Mutations in a minibinder against a MarR family regulator

The target was a DNA-binding transcriptional regulator of the MarR family from Hyphomicrobiales, or possibly one domain of it. The modelled binding site spanned helices, strands and adjoining loops, and it mixed small and hydrophobic residues with several arginines.

Target sequence: MASKPQDEPKKEFLGSYLPYLLNRVAREMLKGVDEKFAQHGLTVSKWRILAVLSDQGTRRFGELADLTSIEPATLSRFVSALQKEGLIRRRRSTTDARAVRIALTEHGEAVFNATLPWAGEAENRLAQGLSTTELEQLKRMLIHIYGNIHEHELTDLELNLAIETSE

The starting design was a helical minibinder of 75 residues: MSKKLIEEFLKKLEETGDADEALAYFFSLNKNVDSDLMDDLSDGAYDYLGADPEEREEIKKKITESYEKWKKKNQ

Computed backbone of the complex, before any changes:
């Protein structure tokens, strides 16, 4: 516990405590982007489901929960809503007939592609004042920390980023 | 926590005809579900709703077995 001497504000501990910093950033990242996604009937969390399905392909429910870090009960409700909205559907696997997979529909892909620039704009605002190198270092560090928490259970995206940083 | 929870899941599935409603119900009451159980319950619920009545008892049995396996692992 690296608390500061009495001559400095107690807030200095929180300013250097990583879980606090990460939580503050994560909570504030949604501002502005929520309003734009809402124009398509999406929350950021629902958009994240579309993003995972677009990037990683069809997934079973549990795989989707792992990739999105969404609580399972909440994920069930989002999957139901997205399916009713025609953005996703369930399909049986062609290689394992017992596996049911969640996939984007053509409409879901169109909505994701229409909203992707807004996610890019949000990232640009977050990264303002950081060099490209600094932003990439930050991403590598976050992936490393995530791996420590989950004993190196990484997604394909996380593995690709980790490979780039291992050098 | 008990066999009653999985029986309530199956009852909810039958009563609503909605896999996601039943899944949301079960997961709201069971916090430490791993992805294997999530997959098994989701696939099982889908199978149950699409099955002919004579197949449903075997599907319920498989769902229950998946839950009991998870329960042993987490005790």
């Amino acid at each position: 516990m690296a608390s500061k001497p009495q001559d400095e504000p107690k807030k200095e501990f929180l300013g250097s405590y990583l879980p606090y910093l990460l939580n503050r950033v994560a909570r504030e990242m949604l501002k502005g982007v929520d309003e734009k996604f809402a124009q398509h009937g999406l929350t950021v969390s629902k958009w994240r489901i579309l993003a995972v399905l677009s990037d990683q392909g069809t997934r079973r429910f549990g795989e989707l929960a792992d990739l999105t870090s969404i609580e399972p009960a909440t994920l069930s409700r989002f999957v139901s809503a997205l399916q009713k909205e025609g953005l996703i559907r369930r399909r049986r696997s062609t290689t394992d007939a017992r596996a049911v997979r969640i996939a984007l529909t053509e409409h879901g892909e169109a909505v994701f592609n229409a909203t992707l620039p807004w996610a890019g704009e949000a990232e640009n605002r977050l990264a303002q004042g950081l060099s490209t190198t600094e932003l990439e270092q930050l991403k590598r560090m976050l992936i490393h920390i995530y791996g420590n928490i989950h004993e190196h259970e990484l997604t394909d995206l996380e593995l690709n980023l980790a490979i780039e940083t291992s050098e | 926590m008990s066999k009653k929870l999985i029986e309530e899941f199956l009852k909810k599935l039958e009563e609503t005809g909605d896999a996601d409603e039943a899944l949301a119900y079960f997961f709201s009451l069971n916090k430490n579900v791993d992805s294997d159980l999530m997959d098994d319950l989701s696939d099982g619920a889908y199978d149950y709703l699409g099955a002919d009545p004579e197949e449903r008892e075997e599907i319920k049995k498989k769902i229950t077995e998946s839950y009991e396996k998870w329960k042993k692992k987490n005790q």

In the starting complex, binder helix 2 placed Phe27 against the target's Phe61, Pro72 and Ala73, while binder helix 3 ran from the target's Gly62 and Asp66, past Arg60, to Val100 and Arg92. All structures and binding changes were computed rather than measured, with each outcome reflecting how a structure prediction model rated that variant's interface. Each trial was made from, and compared with, the best design so far, called the baseline.

Trial 1 changed binder phenylalanine 27 to methionine, and predicted affinity fell. The phenyl ring had rested on the target's Phe61, Pro72 and Ala73. The variant could not be placed reliably, so its contacts were unknown, but a flexible methionine may have covered this hydrophobic patch less well than a flat ring.

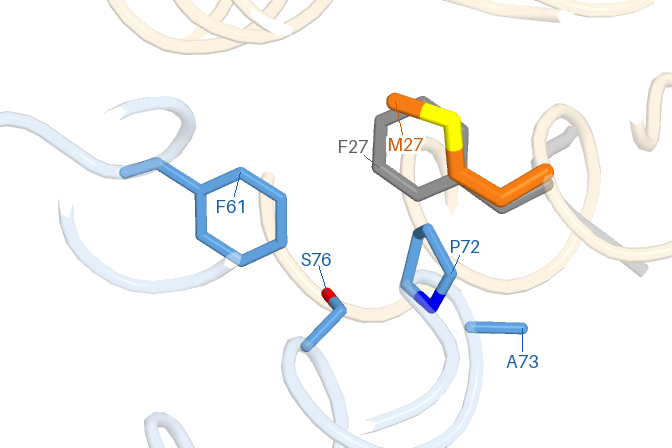
Phenylalanine 27 to methionine, with the old side chain in gray, the new one in orange, and target residues Phe61, Pro72, Ala73 and Ser76 in blue. Here and below, any dashes link polar atoms that lie close in one sampled model; a bond that most other predictions lack is treated as absent in the text.

Trial 2 combined leucine 23 to phenylalanine with aspartate 43 to proline, and the variant underperformed badly in silico. Binder Leu23 had only grazed the target's Ser76 and Arg90. Binder Asp43 had formed a salt bridge with target Arg60, lain against Ala99 and Val100, and hydrogen bonded to the Val100 backbone. No dependable complex emerged. Proline removed the charge and probably disturbed helix 3, although the effects of the two mutations could not be separated.

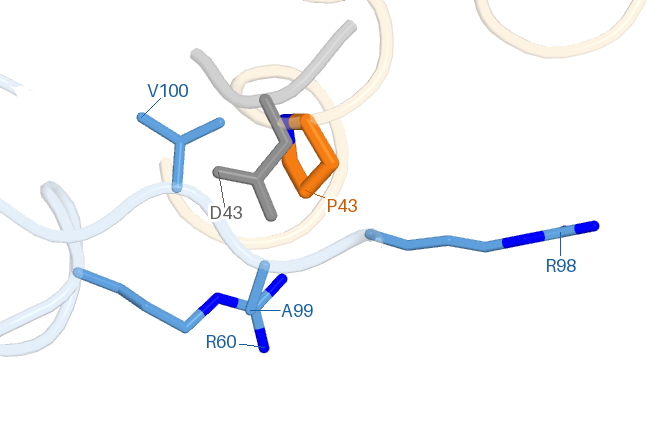
Aspartate 43 to proline, with the variant laid onto the earlier design's pose, beside target Arg60, Arg98, Ala99 and Val100.

Trial 3 paired leucine 23 to phenylalanine with aspartate 43 to asparagine. Predicted affinity again fell steeply, and the binder's position was uncertain. Asparagine is much easier on a helix than proline, so helix damage alone seemed unlikely to explain both trials. The loss of charge opposite target Arg60, the added bulk at binder position 23, or both could have been responsible.

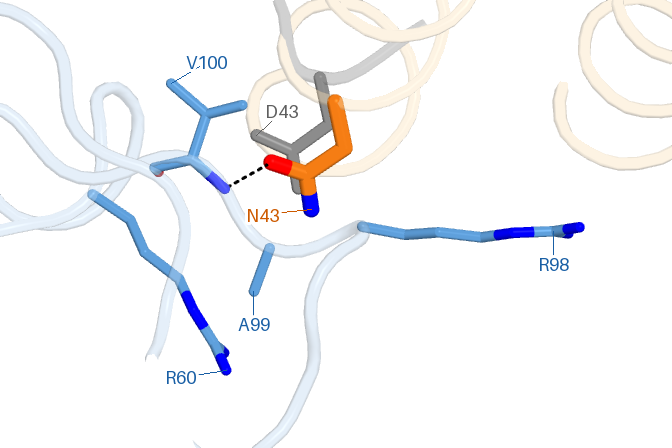
Aspartate 43 to asparagine, shown with target Arg60, Arg98, Ala99 and Val100.

In trial 4, serine 28 to glycine left predicted affinity about the same. The binder's serine had brushed the target's Ala73 and Arg77, and glycine kept a faint contact with Ala73. This side chain appeared to contribute little, and the mutation was not carried forward.

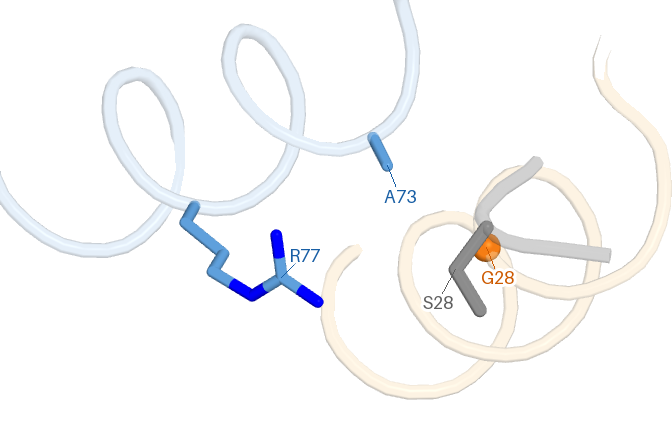
Serine 28 to glycine, near target Ala73 and Arg77.

Trial 5, aspartate 43 to leucine, was expected to reduce affinity. The model gave no trustworthy arrangement for the variant. Leucine's side chain could provide neither the salt bridge to target Arg60 nor the hydrogen bond to the target's Val100 backbone, which suggested that these polar interactions mattered.

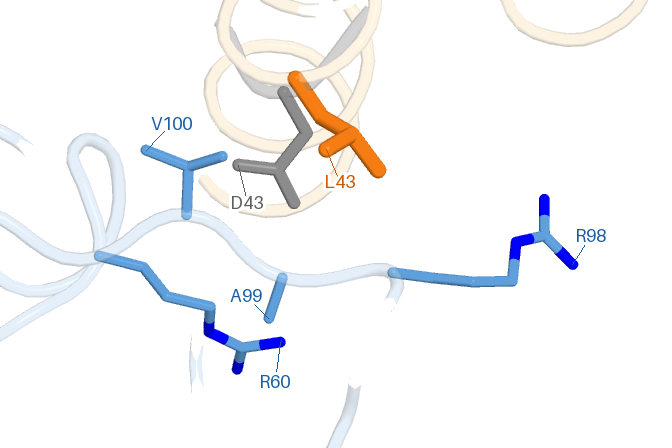
Aspartate 43 to leucine, with target Arg60, Arg98, Ala99 and Val100 alongside.

Trial 6 introduced serine 35 to tyrosine and aspartate 47 to glutamine, and the pair outperformed the baseline in silico. Binder Ser35 had touched target Gly62 and hydrogen bonded to Asp66, whereas the larger tyrosine lay across Gly62, Ala65, Asp66 and His152. Farther along helix 3, binder Gln47 gave up the aspartate's salt bridge with target Arg92, but it contacted Arg92, Arg98 and Val100 and hydrogen bonded to the Arg98 backbone. Binder Asp40 also gained a salt bridge with target Arg60, and binder Ser42 a hydrogen bond to target Arg90. Broader coverage at both ends of the helix plausibly helped, though neither mutation could be credited alone. Both entered the baseline.

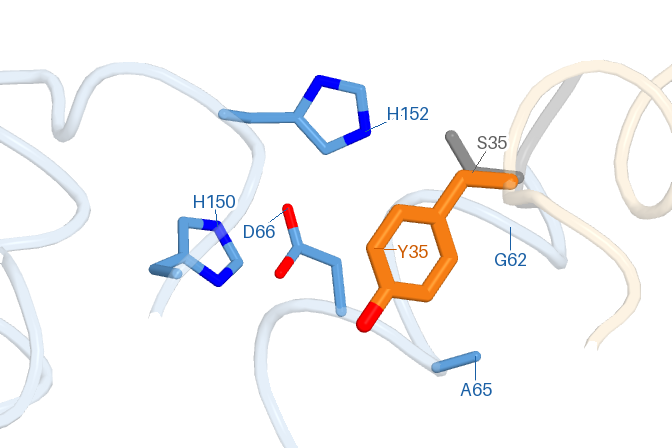
Serine 35 to tyrosine, among target Gly62, Ala65, Asp66, His150 and His152.

Trial 7 changed alanine 24 to leucine, with essentially no effect on predicted affinity. Binder Ala24 had been just within reach of the target's Ala73, Ser76 and Arg77, and leucine made fuller contact with Ala73 and Arg77. Binder Leu23 also met target Phe61, but binder Asp39 came close to the similarly charged target Glu63. These effects may have cancelled, and the baseline kept its alanine.

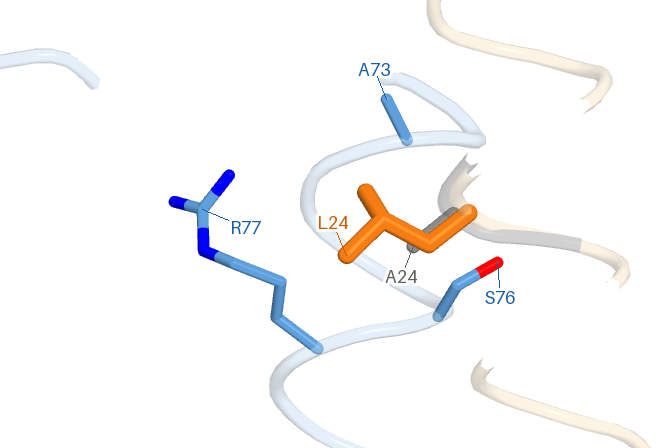
Alanine 24 to leucine, facing target Ala73, Ser76 and Arg77.

Trial 8 took alanine 24 to aspartate, and predicted affinity dropped sharply. The aspartate formed a salt bridge with target Arg77, but binder Ser42 lost its hydrogen bond to target Arg90, and binder Asp43 no longer sat against target Val100. The new ion pair on helix 2 may have come at the cost of how helix 3 was seated.

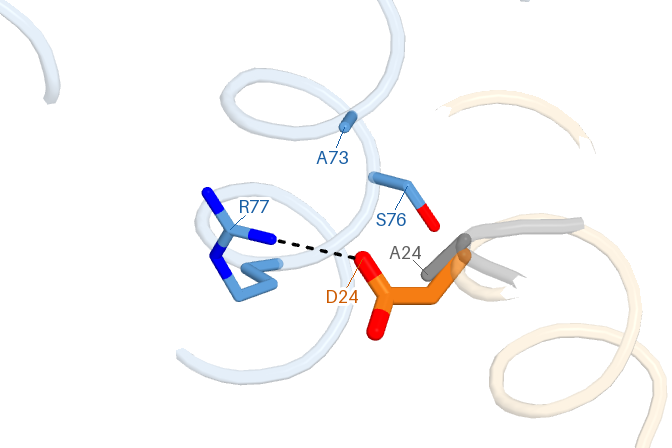
Alanine 24 to aspartate, with the old binder laid onto the new pose, beside target Ala73, Ser76 and Arg77.

With tyrosine 46 to arginine, trial 9 underperformed in silico. The binder's tyrosine had leaned on target Arg90 and Val100 and hydrogen bonded to Gln83 and Arg90. Arginine kept the packing, lost those bonds and put a positive charge beside Arg90. Binder Asp20 gained a backbone hydrogen bond with target Ser76, but helix 3 lost the Asp40 salt bridge, the Ser42 hydrogen bond and the packing of Asp43 against target Val100. A charged side chain seemed a poor substitute for the ring.

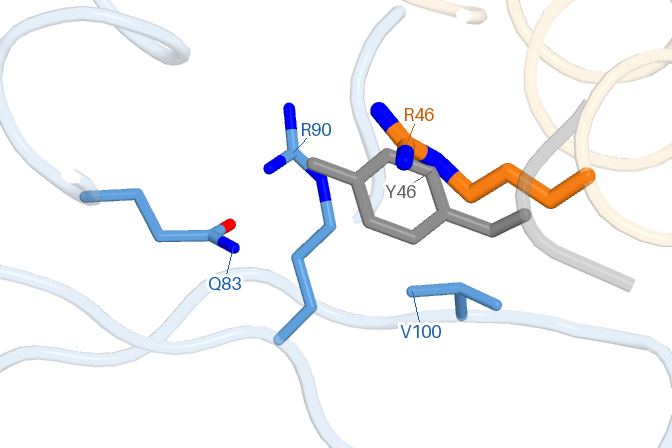
Tyrosine 46 to arginine, shown with target Gln83, Arg90 and Val100.

Trial 10 made leucine 23 to arginine and tyrosine 35 to leucine, a combination expected to reduce affinity greatly. The model could not settle on a bound arrangement. An arginine at binder position 23 might have been repelled by nearby target Arg90, and leucine might not have matched the tyrosine's spread over target Gly62, Ala65, Asp66 and His152. The trial did not distinguish between these possibilities.

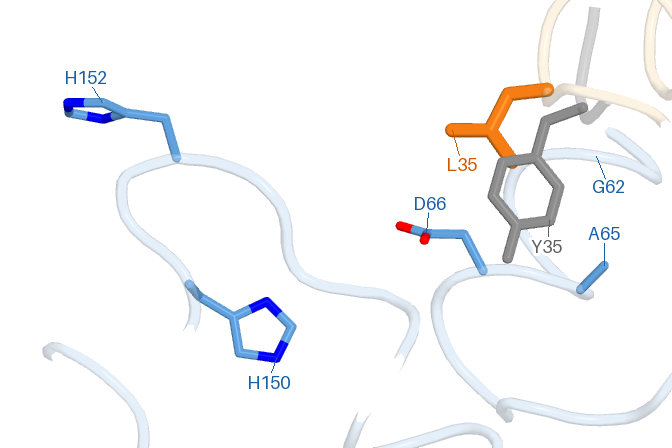
Tyrosine 35 to leucine, near target Gly62, Ala65, Asp66, His150 and His152.

Trial 11 joined aspartate 20 to asparagine with phenylalanine 27 to tyrosine, and predicted affinity fell far below the baseline. Binder Asp20 had formed a salt bridge with target Arg90, hydrogen bonded to Gln83, and touched Val79 and Ser80. Asparagine kept the Ser80 contact and made a hydrogen bond to Arg90 and a backbone hydrogen bond with Ser76. Binder Tyr27 met the same target residues as the phenylalanine had. The cost could have come from the missing salt bridge, from bringing a hydroxyl to a hydrophobic patch, or from both.

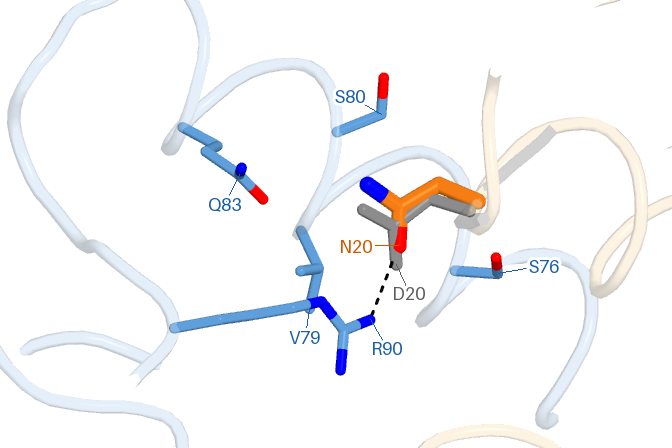
Aspartate 20 to asparagine, with target Ser76, Val79, Ser80, Gln83 and Arg90.

Trial 12 made aspartate 43 to asparagine on its own, and the variant underperformed in silico. Asparagine still touched target Ala99 and hydrogen bonded to the Val100 backbone, but it lost the Arg60 salt bridge and the packing against Val100. Binder Asp40 also parted from target Arg60, while binder Tyr35 gained a hydrogen bond to target Asp66. Because asparagine is nearly the same shape as aspartate, the result pointed to a role for the negative charge.

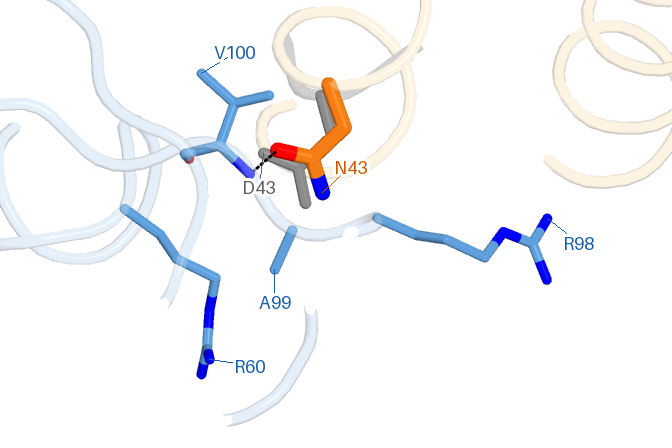
Aspartate 43 to asparagine, next to target Arg60, Arg98, Ala99 and Val100.

In trial 13, lysine 62 to tryptophan raised predicted affinity. This lysine, on binder helix 4, had held its positive charge close to target Arg98. Tryptophan lay against that arginine instead, and binder Gln47 gained a hydrogen bond to target Arg92. The mutation probably relieved repulsion while offering the kind of aromatic face that suits arginine. Trp62 joined Tyr35 and Gln47 in the baseline.

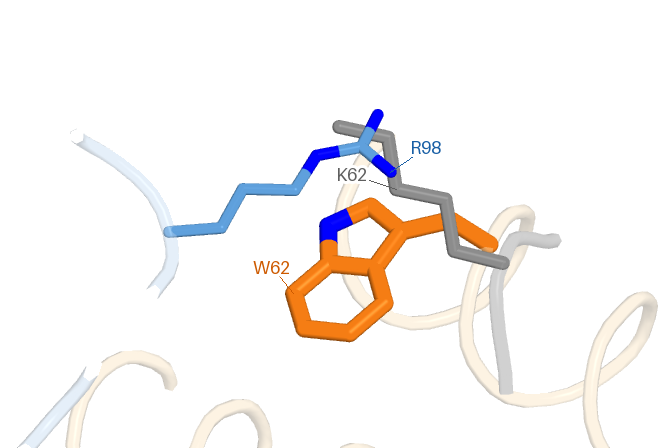
Lysine 62 to tryptophan, opposite target Arg98.

Trial 14 combined tyrosine 35 to asparagine with methionine 38 to leucine and underperformed by a wide margin in silico. Binder Asn35 reached only target Gly62, giving up Ala65 and Asp66. Binder Leu38 retained the methionine's contacts with target Phe61, Gly62 and Pro72. Elsewhere, binder Asp18 gained a salt bridge with target Lys84, and binder Asp20 lost its hydrogen bond to target Gln83. The smaller footprint at position 35 was a plausible cause, but a poorer fit of the branched leucine could not be excluded.

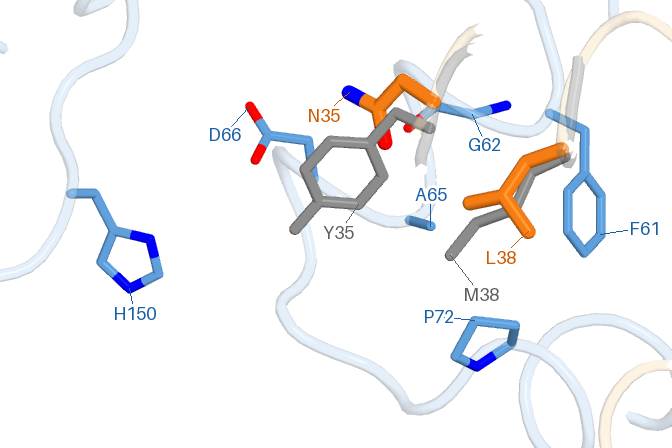
Methionine 38 to leucine and tyrosine 35 to asparagine, with target Phe61, Gly62, Ala65, Asp66, Pro72 and His150.

Trial 15 changed tyrosine 46 to glutamate, and predicted affinity fell. Glutamate touched target Arg90 and Val100 just as tyrosine had, so the contacts did not explain the loss. Since side chains of either charge had now fared worse here, the aromatic ring seemed more useful than a charge matched to Arg90.

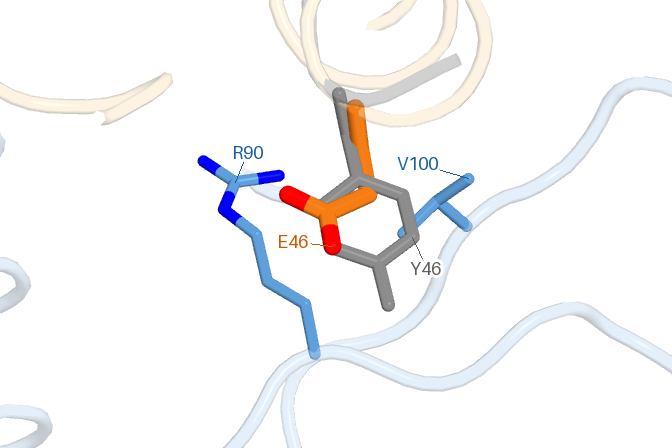
Tyrosine 46 to glutamate, beside target Arg90 and Val100.

Trial 16, aspartate 43 to glutamate, was expected to reduce affinity severely. Glutamate preserved the salt bridge with target Arg60, the contacts with Ala99 and Val100, and the backbone hydrogen bond, but it no longer touched Arg98. Binder Asp40 lost its salt bridge with target Arg60, and binder Asp20 its hydrogen bond to target Gln83. Charge alone was apparently not enough. The extra methylene may have shifted the binder, although the contact changes looked modest for so large a fall.

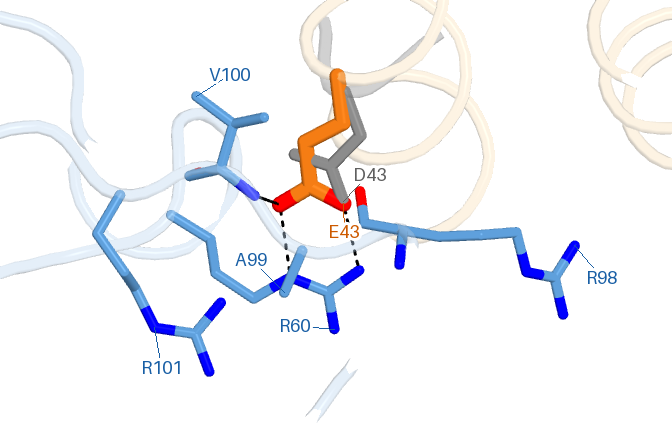
Aspartate 43 to glutamate, among target Arg60, Arg98, Ala99, Val100 and Arg101.

Trial 17 paired phenylalanine 27 to glycine with tyrosine 46 to leucine. Predicted affinity fell heavily, and the variant had no reliable placement on the target. It lacked both the ring that had covered target Phe61, Pro72 and Ala73 and the ring that had met target Arg90 and Val100. Either loss could have contributed, and glycine may also have loosened binder helix 2.

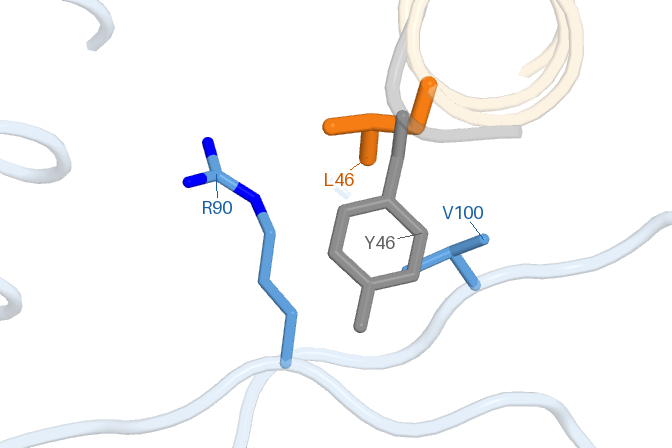
Tyrosine 46 to leucine, shown against target Arg90 and Val100.

Trial 18 changed alanine 24 to tryptophan, which was expected to enhance affinity. In this baseline the binder's alanine had rested only on target Arg77. Tryptophan covered both Ala73 and Arg77 and added a backbone hydrogen bond with Ser76, while binder Asp20 lost contact with target Val79. Leucine had reached Ala73 and Arg77 on an earlier baseline without benefit, so the broad indole ring or the added hydrogen bond may have made the difference. The mutation was kept.

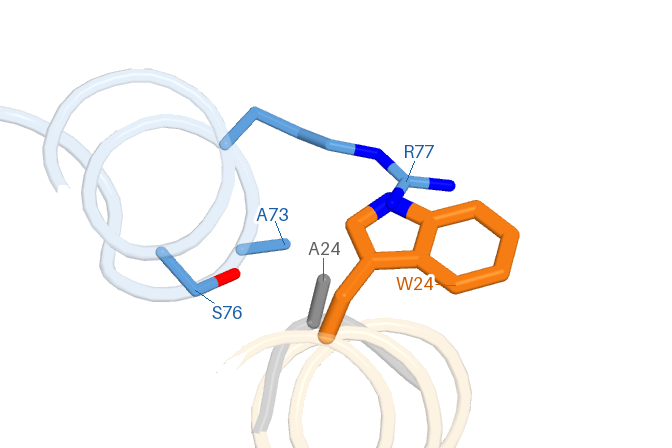
Alanine 24 to tryptophan, near target Ala73, Ser76 and Arg77.

The best design overall came from trial 18 and far outperformed the starting design in silico, with a confidently predicted interface. It carried alanine 24 to tryptophan, serine 35 to tyrosine, aspartate 47 to glutamine and lysine 62 to tryptophan.

Final sequence: MSKKLIEEFLKKLEETGDADEALWYFFSLNKNVDYDLMDDLSDGAYQYLGADPEEREEIKKWITESYEKWKKKNQ

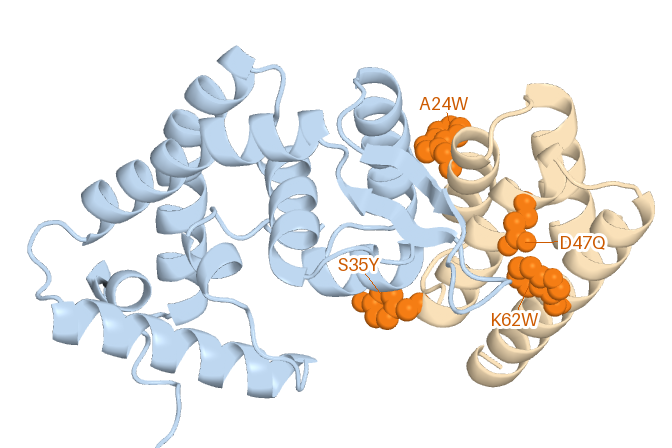
The whole final complex, with the target in pale blue, the binder in pale orange, and the side chains that differ from the start as orange spheres.

Taken together, the predictions favored a binder with an acidic center on helix 3 and aromatic side chains around it. Binder Asp39, Asp40 and Asp43 all formed salt bridges with target Arg60. Position 43 appeared to need aspartate's length as well as its charge, since leucine, asparagine and glutamate each lowered predicted affinity. The binder's other polar contacts included Asp20 and Ser42 with target Arg90, Glu21 with target Arg77, and Gln47 with target Arg92 and the Arg98 backbone.

The favored binder rings were Phe27 on the target's hydrophobic patch around Phe61 and Pro72, where binder Leu23 and Met38 also sat, and Trp24, Tyr46 and Trp62 against target Arg77, Arg90 and Arg98, respectively. Binder Tyr35, favored together with Gln47, covered target Gly62, Ala65 and Asp66. The predictions argued against replacing these rings with smaller or more flexible side chains, and against placing positive charge beside the target's arginines. They also disfavored adding an acid simply because an arginine was near: at binder positions 24 and 46, an aromatic side chain did better than a carboxylate.